Interviewer: The binder covers a strand and neighbouring loops, several of them acidic, on a Paenibacillus integron-associated effector binding protein domain-containing protein, possibly just one domain of it. The binder is an antibody Fv, numbered sequentially along each chain.

The target sequence is: MFKVFQVGEESEFIVAATSEEAVDDHWERIGGNDYYETKDAVPVLPINLDAKAKFEQEDGSYKEQSFRDFIGNDFVYQGPQVICWQE

The starting antibody is: VH: QVQLQQSGAELVRPGTSVKMSCKAAGYFSKFAYLGWIKQRPGHGLEWIGDILPSTGKINYNEKFKVKATLTADTSSVTAYMQLSSLTSEDSAIYYCTRTLQLKMDYWGQGTLVTVSA VL: DIVMTQSPSSLAMSVGQKVTLSCKSSQSVYVELYDGNNVAWYQQKPGQSPKMLVYFVTFRASGVPDRFIGSGSGTDFTLTISSVQAEDLADYFCQQGAKLPPTFGAGTKLELK

The two are predicted to dock like this:
């Protein structure tokens, strides 16, 4: 079971079981840079999987679909990972 | 971490204009707006508008659209607000804010504007 | 515009007491992307700029003590200070960010008794 979280000021979208795991994943990749003094400073918000957003396609166009549809039925959750980021 | 540094206090006459600045120091997300908040005793906090420095997109509170003009220098991440046709109603502290998702997570120190005959 | 109505307008308390501040919105402040309400709380100490305490009803901002607890649903929101400290003497504002223009409540003044 996974959820999607919007994490950080450059807004990564991360699948994770909890918001803490999403923040930890983000921090492990960006920790020690100038963006955040501490992990506590990293903003996080849960995402409604059925909410629509515009996602960039391979040809550079944008398609409006849900996060659930973007992730797809064949996605296999294997721990926290980035699935996209805000443009 | 961002720091917002605002220009100094202004003592001005009615009918004139004033232009104040807000410079973002440190990292500034390309998704973040620089916004302006008016605070007067007895009138609380009023949002004037904001500007997205990365694109120049501007949002105005309709209440302030004639009074305030927002601009930005994208290269220096500096926002400007000009207030025109000043009256005593414009005497206030004006805060600059960094805004993500319409929440103001960083605030400048404020610019006091005093409009005096 | 969405009107944010705060109560009480002022409150006096002793150190260690539990304090609950109320904020009501005149319309929905729900944001579908987050499946949540975009309500933030700010603290303004005398002579200082406001500081964000809570965002999206329940998320505590960086460096904010655990005693500040946001809650609410529908159009009714609260900020609870579980055990008030002397340094919590301030004005507190709620704010919606669901629709332009973002709007603030009139504030609650918290005084030490």
């Amino acid at each position: 079971m996974f959820k999607v979280f919007q994490v950080g000021e450059e807004s990564e979208f991360i699948v994770a079981a909890t918001s803490e795991e999403a923040v930890d994943d983000h921090w492990e990749r960006i920790g020690g840079n100038d963006y955040y003094e501490t992990k506590d400073a990293v903003p996080v918000l849960p995402i409604n999987l059925d909410a629509k957003a515009k996602f960039e396609q391979e040809d550079g166009s944008y398609k409006e679909q849900s996060f659930r549809d973007f992730i797809g039925n064949d996605f296999v959750y294997q721990g926290p990972q980035v699935i996209c980021w805000q443009e | 971490q961002v720091q917002l540094q605002q220009s100094g206090a202004e003592l001005v006459r009615p009918g004139t204009s004033v232009k104040m600045s807000c410079k973002a120091a440190g990292y500034f997300s390309k998704f973040a707006y620089l916004g302006w908040i008016k605070q007067r005793p007895g009138h609380g906090l009023e949002w004037i508008g904001d500007i997205l420095p990365s694109t120049g997109k501007i949002n105005y509170n309709e209440k302030f659209k004639v009074k305030a003009t927002l601009t930005a220098d994208t290269s220096s991440v500096t926002a400007y607000m000009q207030l025109s046709s000043l009256t005593s109603e414009d005497s206030a502290i004006y805060y600059c804010t960094r805004t993500l998702q319409l929440k103001m997570d960083y605030w400048g120190q404020g610019t006091l504007v005093t409009v005096s005959a | 515009d969405i009107v944010m109505t705060q109560s009480p307008s002022s409150l006096a308390m002793s150190v260690g007491q539990k304090v609950t501040l109320s904020c009501k919105s005149s319309q929905s402040v729900y944001v579908e992307l987050y499946d949540g309400n975009n309500v933030a709380w700010y603290q303004q100490k005398p002579g200082q700029s406001p500081k964000m305490l809570v965002y999206f009803v329940t998320f505590r901002a960086s460096g904010v003590p655990d005693r500040f607890i946001g809650s609410g649903s529908g159009t009714d929101f609260t900020l609870t200070i579980s055990s008030v400290q002397a340094e919590d003497l301030a004005d507190y504002f709620c704010q919606q960010g669901a629709k332009l223009p973002p709007t603030f409540g009139a504030g609650t003044k918290l005084e030490l008794k």

How does it sit on that surface?

Designer: The heavy chain meets target loop residues E9, E10 and Y35. The light chain lies along the target's V44 to N48 stretch and reaches its helical D40 and A41. All structures and binding outcomes here are model predictions, not measurements.

Interviewer: Is heavy-chain F28→I harmful or helpful to the complex?

Designer: Harmful, the model predicts. F28, in CDR-H1, has no lasting target contact, yet with isoleucine the antibody cannot be placed reliably. Contacts don't explain this; the ring may support the loop's shape.

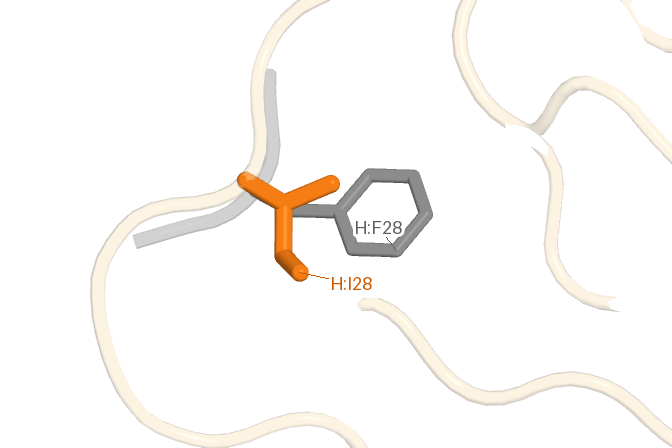
Heavy-chain F28→I, with no target residue close enough to draw; close-ups show old side chains in gray, new ones in orange and target residues in blue. In every panel, a dashed line is a polar contact in that particular model; the text follows the consensus of the predictions, so the two can differ.

Interviewer: What is your estimate for heavy-chain K57→G: does it strengthen, weaken or preserve binding?

Designer: It preserves binding, by this estimate. Neither residue engages the target from this CDR-H2 position, so the lysine seems dispensable. The starting design stays.

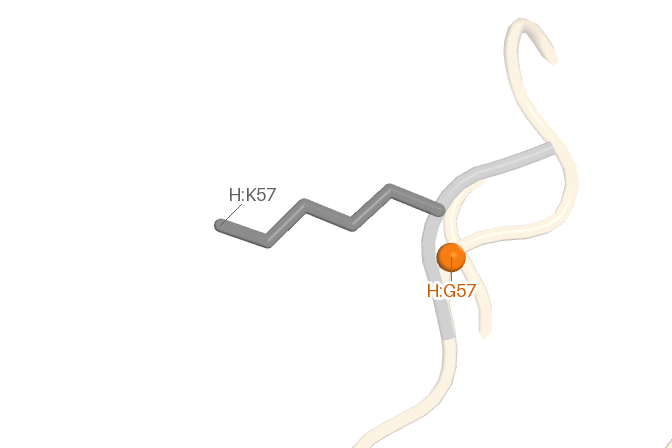
Heavy-chain K57→G, with no target residue in range.

Interviewer: Characterise the binding outcome of light-chain S62→G.

Designer: Improved predicted binding, making this the best design so far. In CDR-L2, serine hydrogen-bonds to target D40 and rests against A41, while glycine only grazes them. Losing contacts doesn't explain a gain, though glycine's flexibility may let the backbone settle more comfortably.

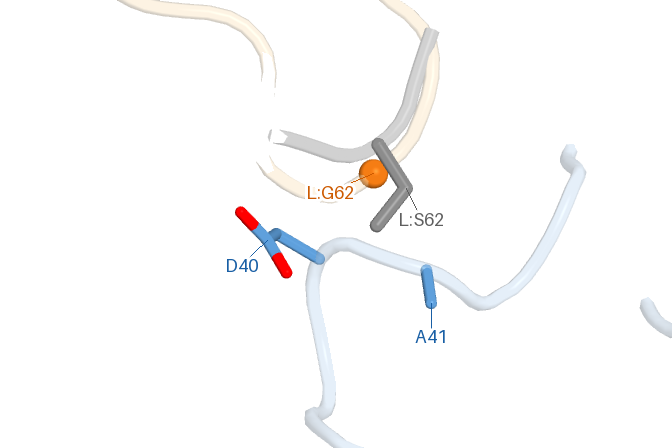
Light-chain S62→G beside target D40 and A41.

Interviewer: How does light-chain E32→D affect the thermodynamic favourability of binding?

Designer: It is essentially unaffected in the prediction. This CDR-L1 residue keeps its backbone hydrogen bond to target N48, and the shorter aspartate adds a side-chain bond to it. That brings no clear benefit, so glutamate stays.

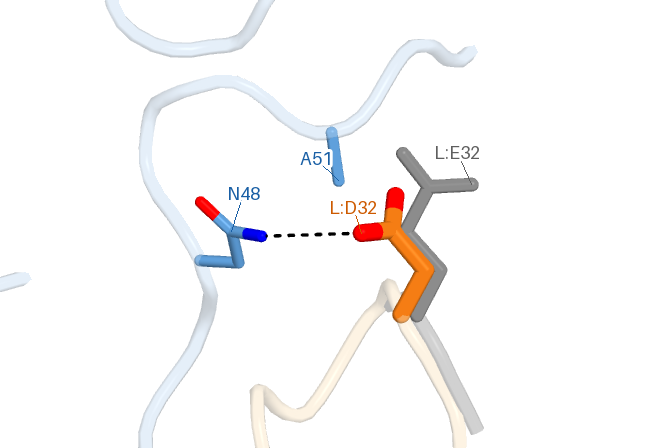
Light-chain E32→D beside target N48 and A51.

Interviewer: Does heavy-chain S29→E help or harm the complex?

Designer: It is predicted to do great harm. The small CDR-H1 serine nestles against target E9 and hydrogen-bonds to its backbone. With glutamate, the model finds no dependable binding arrangement. A longer, negative side chain probably both crowds and repels target E9 and E10.

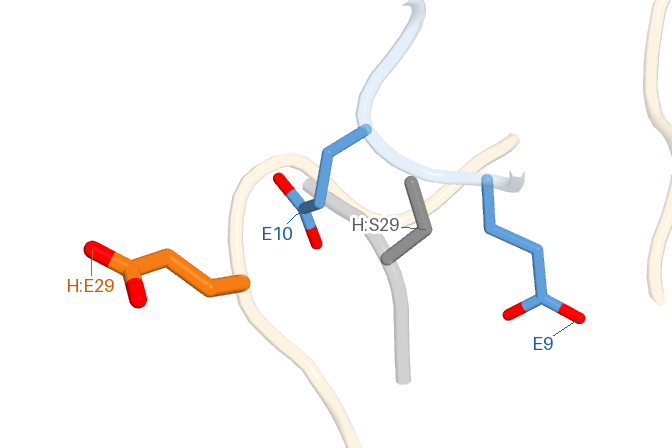
Heavy-chain S29→E laid onto the earlier design's pose, with target E9 and E10.

Interviewer: Would you expect heavy-chain R98→H to strengthen, weaken or preserve binding?

Designer: I expect it to preserve binding. The CDR-H3 arginine forms a salt bridge with target E9, which the shorter, mostly neutral histidine scarcely reaches. The bridge apparently contributes little overall, but with nothing gained, arginine remains.

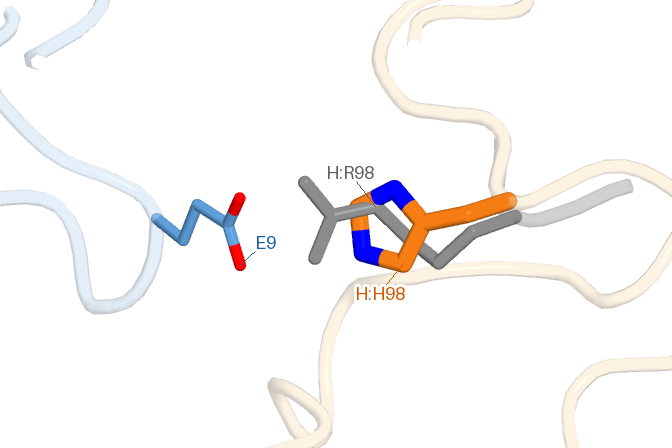
Heavy-chain R98→H beside target E9.

Interviewer: How would you describe the outcome of heavy-chain F31→E?

Designer: Modelled binding improves, and the mutation joins S62→G in the best design so far. The CDR-H1 phenylalanine lies against target E10, S11, Q86 and E87; glutamate instead hydrogen-bonds to S11. This polar patch may suit a polar partner better than a hydrophobic ring, despite the nearby acids.

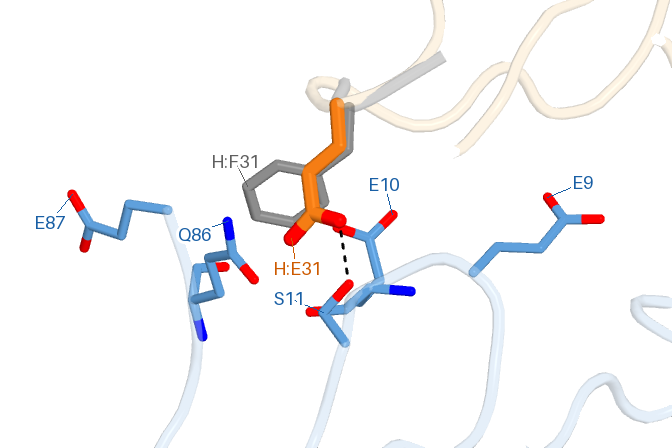
Heavy-chain F31→E among target E9, E10, S11, Q86 and E87.

Interviewer: What happens to the favourability of binding with light-chain V39→L?

Designer: It holds steady, as computed. Neither valine nor the larger leucine makes a persistent target contact from this part of CDR-L1. Valine is kept.

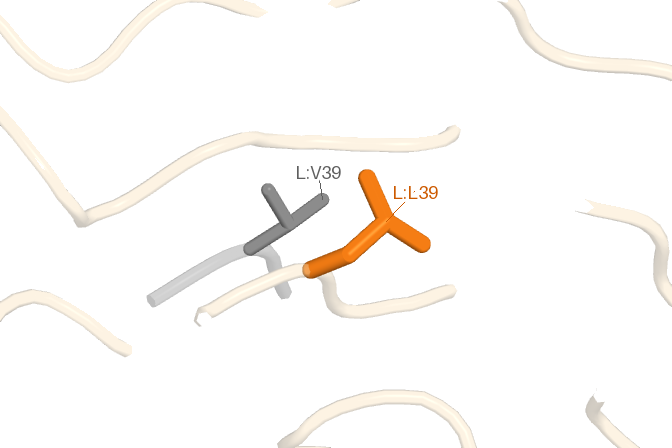
Light-chain V39→L, with no target residue nearby.

Interviewer: Is light-chain Y34→D helpful or harmful?

Designer: Very harmful, according to the prediction. The CDR-L1 tyrosine hydrogen-bonds to target Q6 and covers Q6, L45 and I47. The aspartate variant has no trustworthy docked structure. A short, charged side chain likely cannot replace a ring shielding those hydrophobic residues.

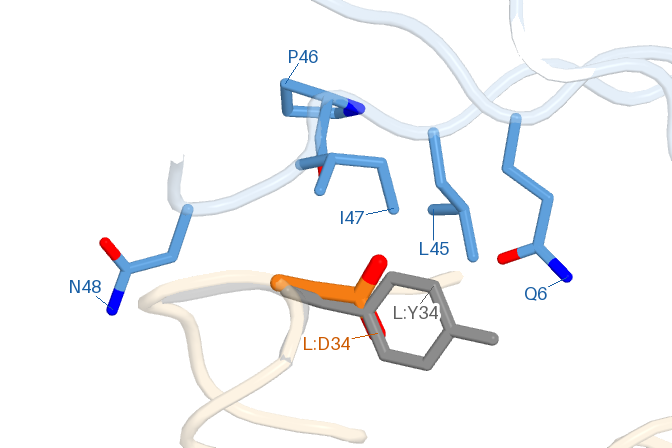
Light-chain Y34→D with target Q6, L45, P46, I47 and N48.

Interviewer: Your best estimate for heavy-chain Y27→F: stronger, weaker or preserved binding?

Designer: Preserved, by this estimate. In CDR-H1, tyrosine contacts target E9, E10 and Y35, hydrogen-bonding to E10. Phenylalanine lacks the hydroxyl and sits against target D34 and Y35 instead.

Elsewhere, heavy-chain S29 and E31 lose their hydrogen bonds and light-chain F59 leaves target V44, while heavy-chain L100 gains contact with target P43. The changes seem to balance, and tyrosine stays.

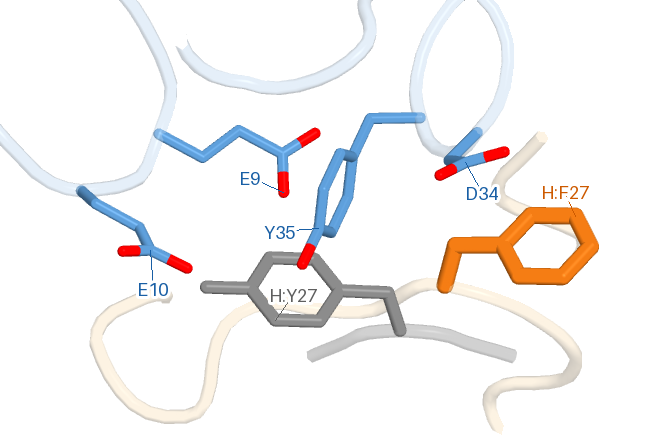
Heavy-chain Y27→F with target E9, E10, D34 and Y35.

Interviewer: Characterise binding after light-chain F59→D.

Designer: Severely impaired, in the model. This CDR-L2 ring rests on target V44 and P46, and with aspartate no convincing complex emerges. The likely cost is trading hydrophobic contact for a charge that prefers water.

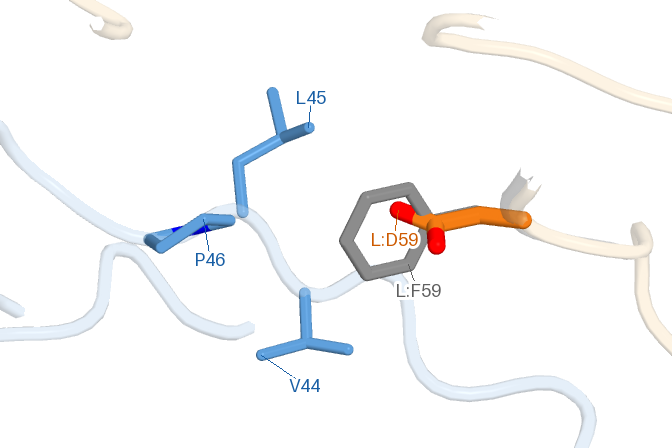
Light-chain F59→D laid onto the earlier design's pose, with target V44, L45 and P46.

Interviewer: How is binding favourability affected by heavy-chain L100→S?

Designer: It is predicted to stay about level. The CDR-H3 leucine only brushes target E9, and serine makes no lasting contact. Heavy-chain S29 also loses its packing against E9. Leucine seems to contribute little, but it is retained.

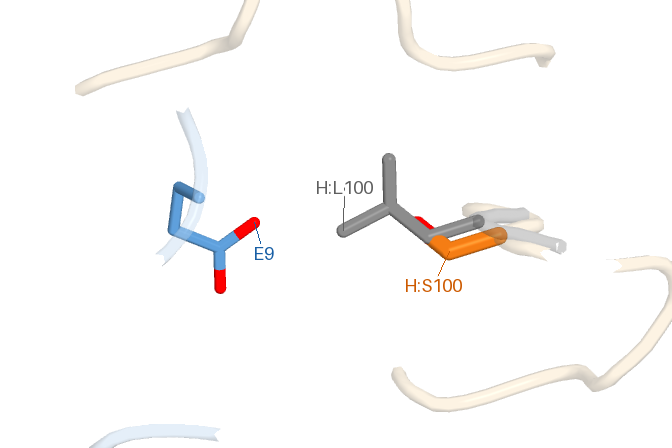
Heavy-chain L100→S near target E9.

Interviewer: Would light-chain L33→F harm or help the complex?

Designer: It helps, the model says, and this becomes the best design so far. Both residues touch target I47 from CDR-L1 and form a backbone-to-backbone hydrogen bond with N48. Phenylalanine also reaches target A51 and F67, so the gain plausibly comes from covering more hydrophobic surface.

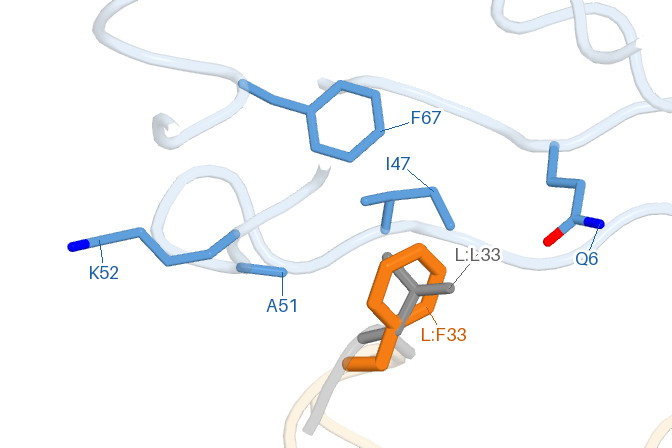
Light-chain L33→F with target Q6, I47, A51, K52 and F67.

Interviewer: Do you estimate that light-chain K99→T strengthens, weakens or preserves binding?

Designer: Preserves it, by this estimate. Neither side chain engages the target from this CDR-L3 position, so the charge appears unimportant. The mutation is not carried forward.

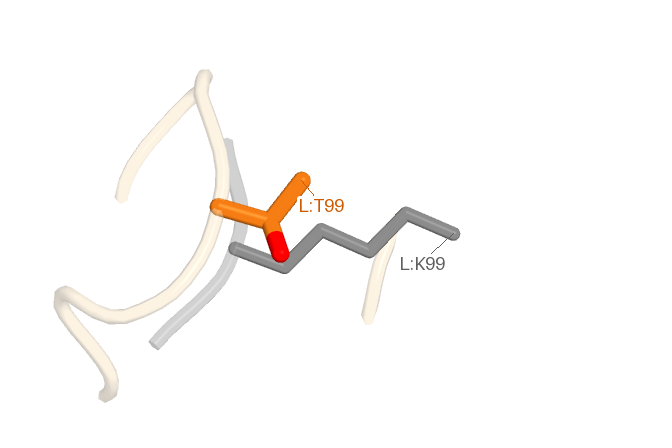
Light-chain K99→T, with no target residue within drawing distance.

Interviewer: What is the binding outcome of light-chain Y55→H?

Designer: Impaired predicted binding. This framework tyrosine lies against target L45 and hydrogen-bonds to the backbone of V44. Histidine keeps the L45 contact but loses the bond, probably because it is too short. Light-chain F59 also loses contact with target V44, and heavy-chain Q1 its backbone bond to target Y35. Tyrosine stays.

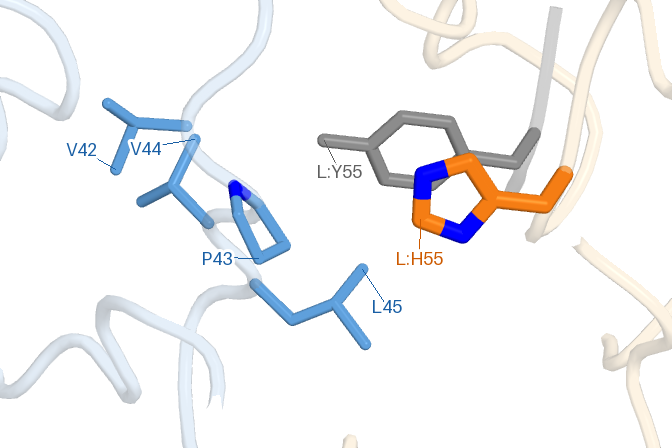
Light-chain Y55→H with target V42, P43, V44 and L45.

Interviewer: Does thermodynamic favourability shift with light-chain Y30→F?

Designer: Not appreciably, as modelled. The CDR-L1 tyrosine only skims target N48, and phenylalanine has no regular contact. Light-chain G62 gains a backbone-to-backbone hydrogen bond with target D40, but without a net benefit the mutation is left out.

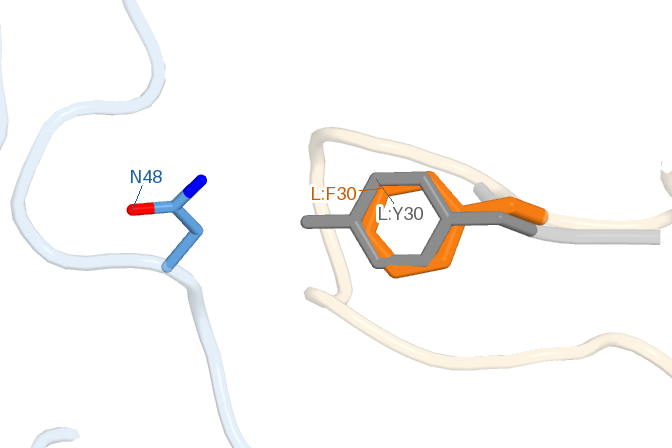
Light-chain Y30→F near target N48.

Interviewer: Is heavy-chain L100→F harmful or helpful?

Designer: Neither; it is predicted to be roughly neutral. Leucine has no stable contact in the best design so far, whereas phenylalanine meets target E9 and P43, and heavy-chain Q101 reaches target Q6. However, heavy-chain E31 loses its bond to target S11, and light-chain F59 its contact with target V44. As with serine, side-chain size seems to matter little overall, so leucine remains.

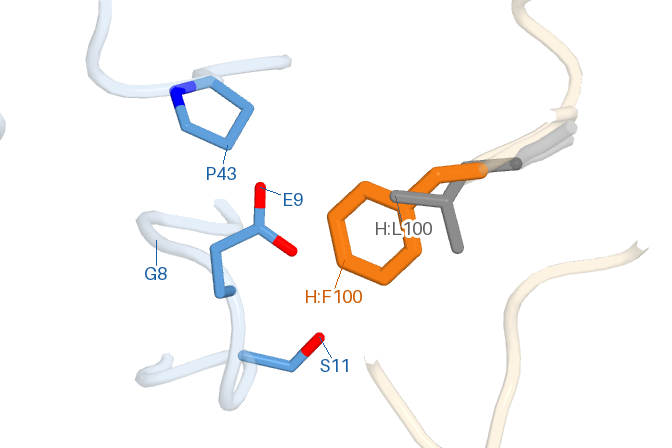
Heavy-chain L100→F with target G8, E9, S11 and P43.

Interviewer: And your estimate for heavy-chain A32→S: is binding strengthened, weakened or preserved?

Designer: Preserved, by this estimate. Neither small residue holds a target contact from this CDR-H1 position. Heavy-chain S29 loses its hydrogen bond to the backbone of target E9, at no evident cost. Alanine stays.

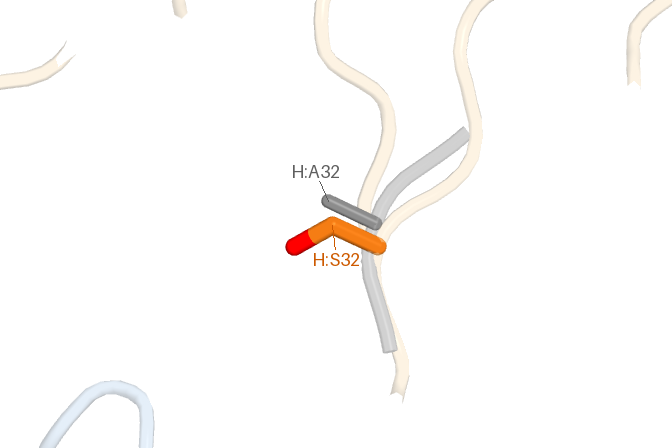
Heavy-chain A32→S, with no target residue close enough to show.

Interviewer: Which design comes out best overall?

Designer: The one combining light-chain S62→G, heavy-chain F31→E and light-chain L33→F. Its predicted binding is far better than the starting antibody's, though confidence in the modelled interface is only moderate.

Its sequence is: VH: QVQLQQSGAELVRPGTSVKMSCKAAGYFSKEAYLGWIKQRPGHGLEWIGDILPSTGKINYNEKFKVKATLTADTSSVTAYMQLSSLTSEDSAIYYCTRTLQLKMDYWGQGTLVTVSA VL: DIVMTQSPSSLAMSVGQKVTLSCKSSQSVYVEFYDGNNVAWYQQKPGQSPKMLVYFVTFRAGGVPDRFIGSGSGTDFTLTISSVQAEDLADYFCQQGAKLPPTFGAGTKLELK

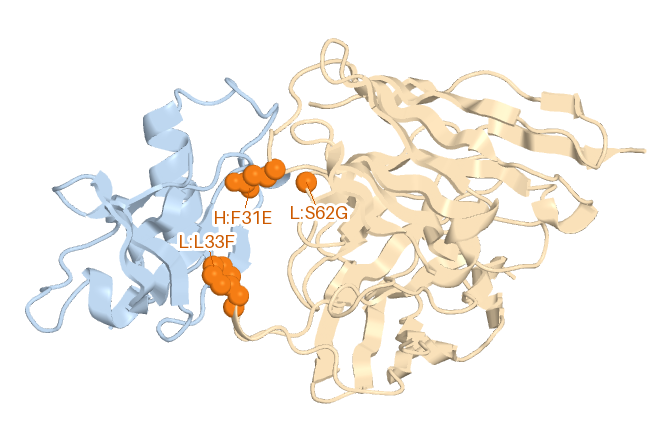
The whole final complex, with the target in pale blue, the binder in pale orange and side chains that differ from the start as orange spheres.

Interviewer: What does this target want from a binder?

Designer: Above all, the predictions favor aromatic side chains over its hydrophobic stretch from V44 to I47. That means light-chain F33 reaching target I47, A51 and F67, light-chain Y34 covering target L45 and I47 while bonding to Q6, and light-chain F59 against target V44 to P46. Light-chain Y55 appears to need tyrosine's reach to the target backbone. Near target D40, glycine is favored over serine at light-chain 62.

At the acidic loop, they favor a small serine at heavy-chain 29 and a polar glutamate at heavy-chain 31, with phenylalanine kept at heavy-chain 28 although it makes no steady contact. The heavy-chain Y27 hydroxyl and R98 salt bridge look replaceable, and extra contacts alone do not guarantee a gain.

The predictions argue most strongly against aspartate in place of light-chain Y34 or F59, and against glutamate at heavy-chain 29, right beside the target's own acids.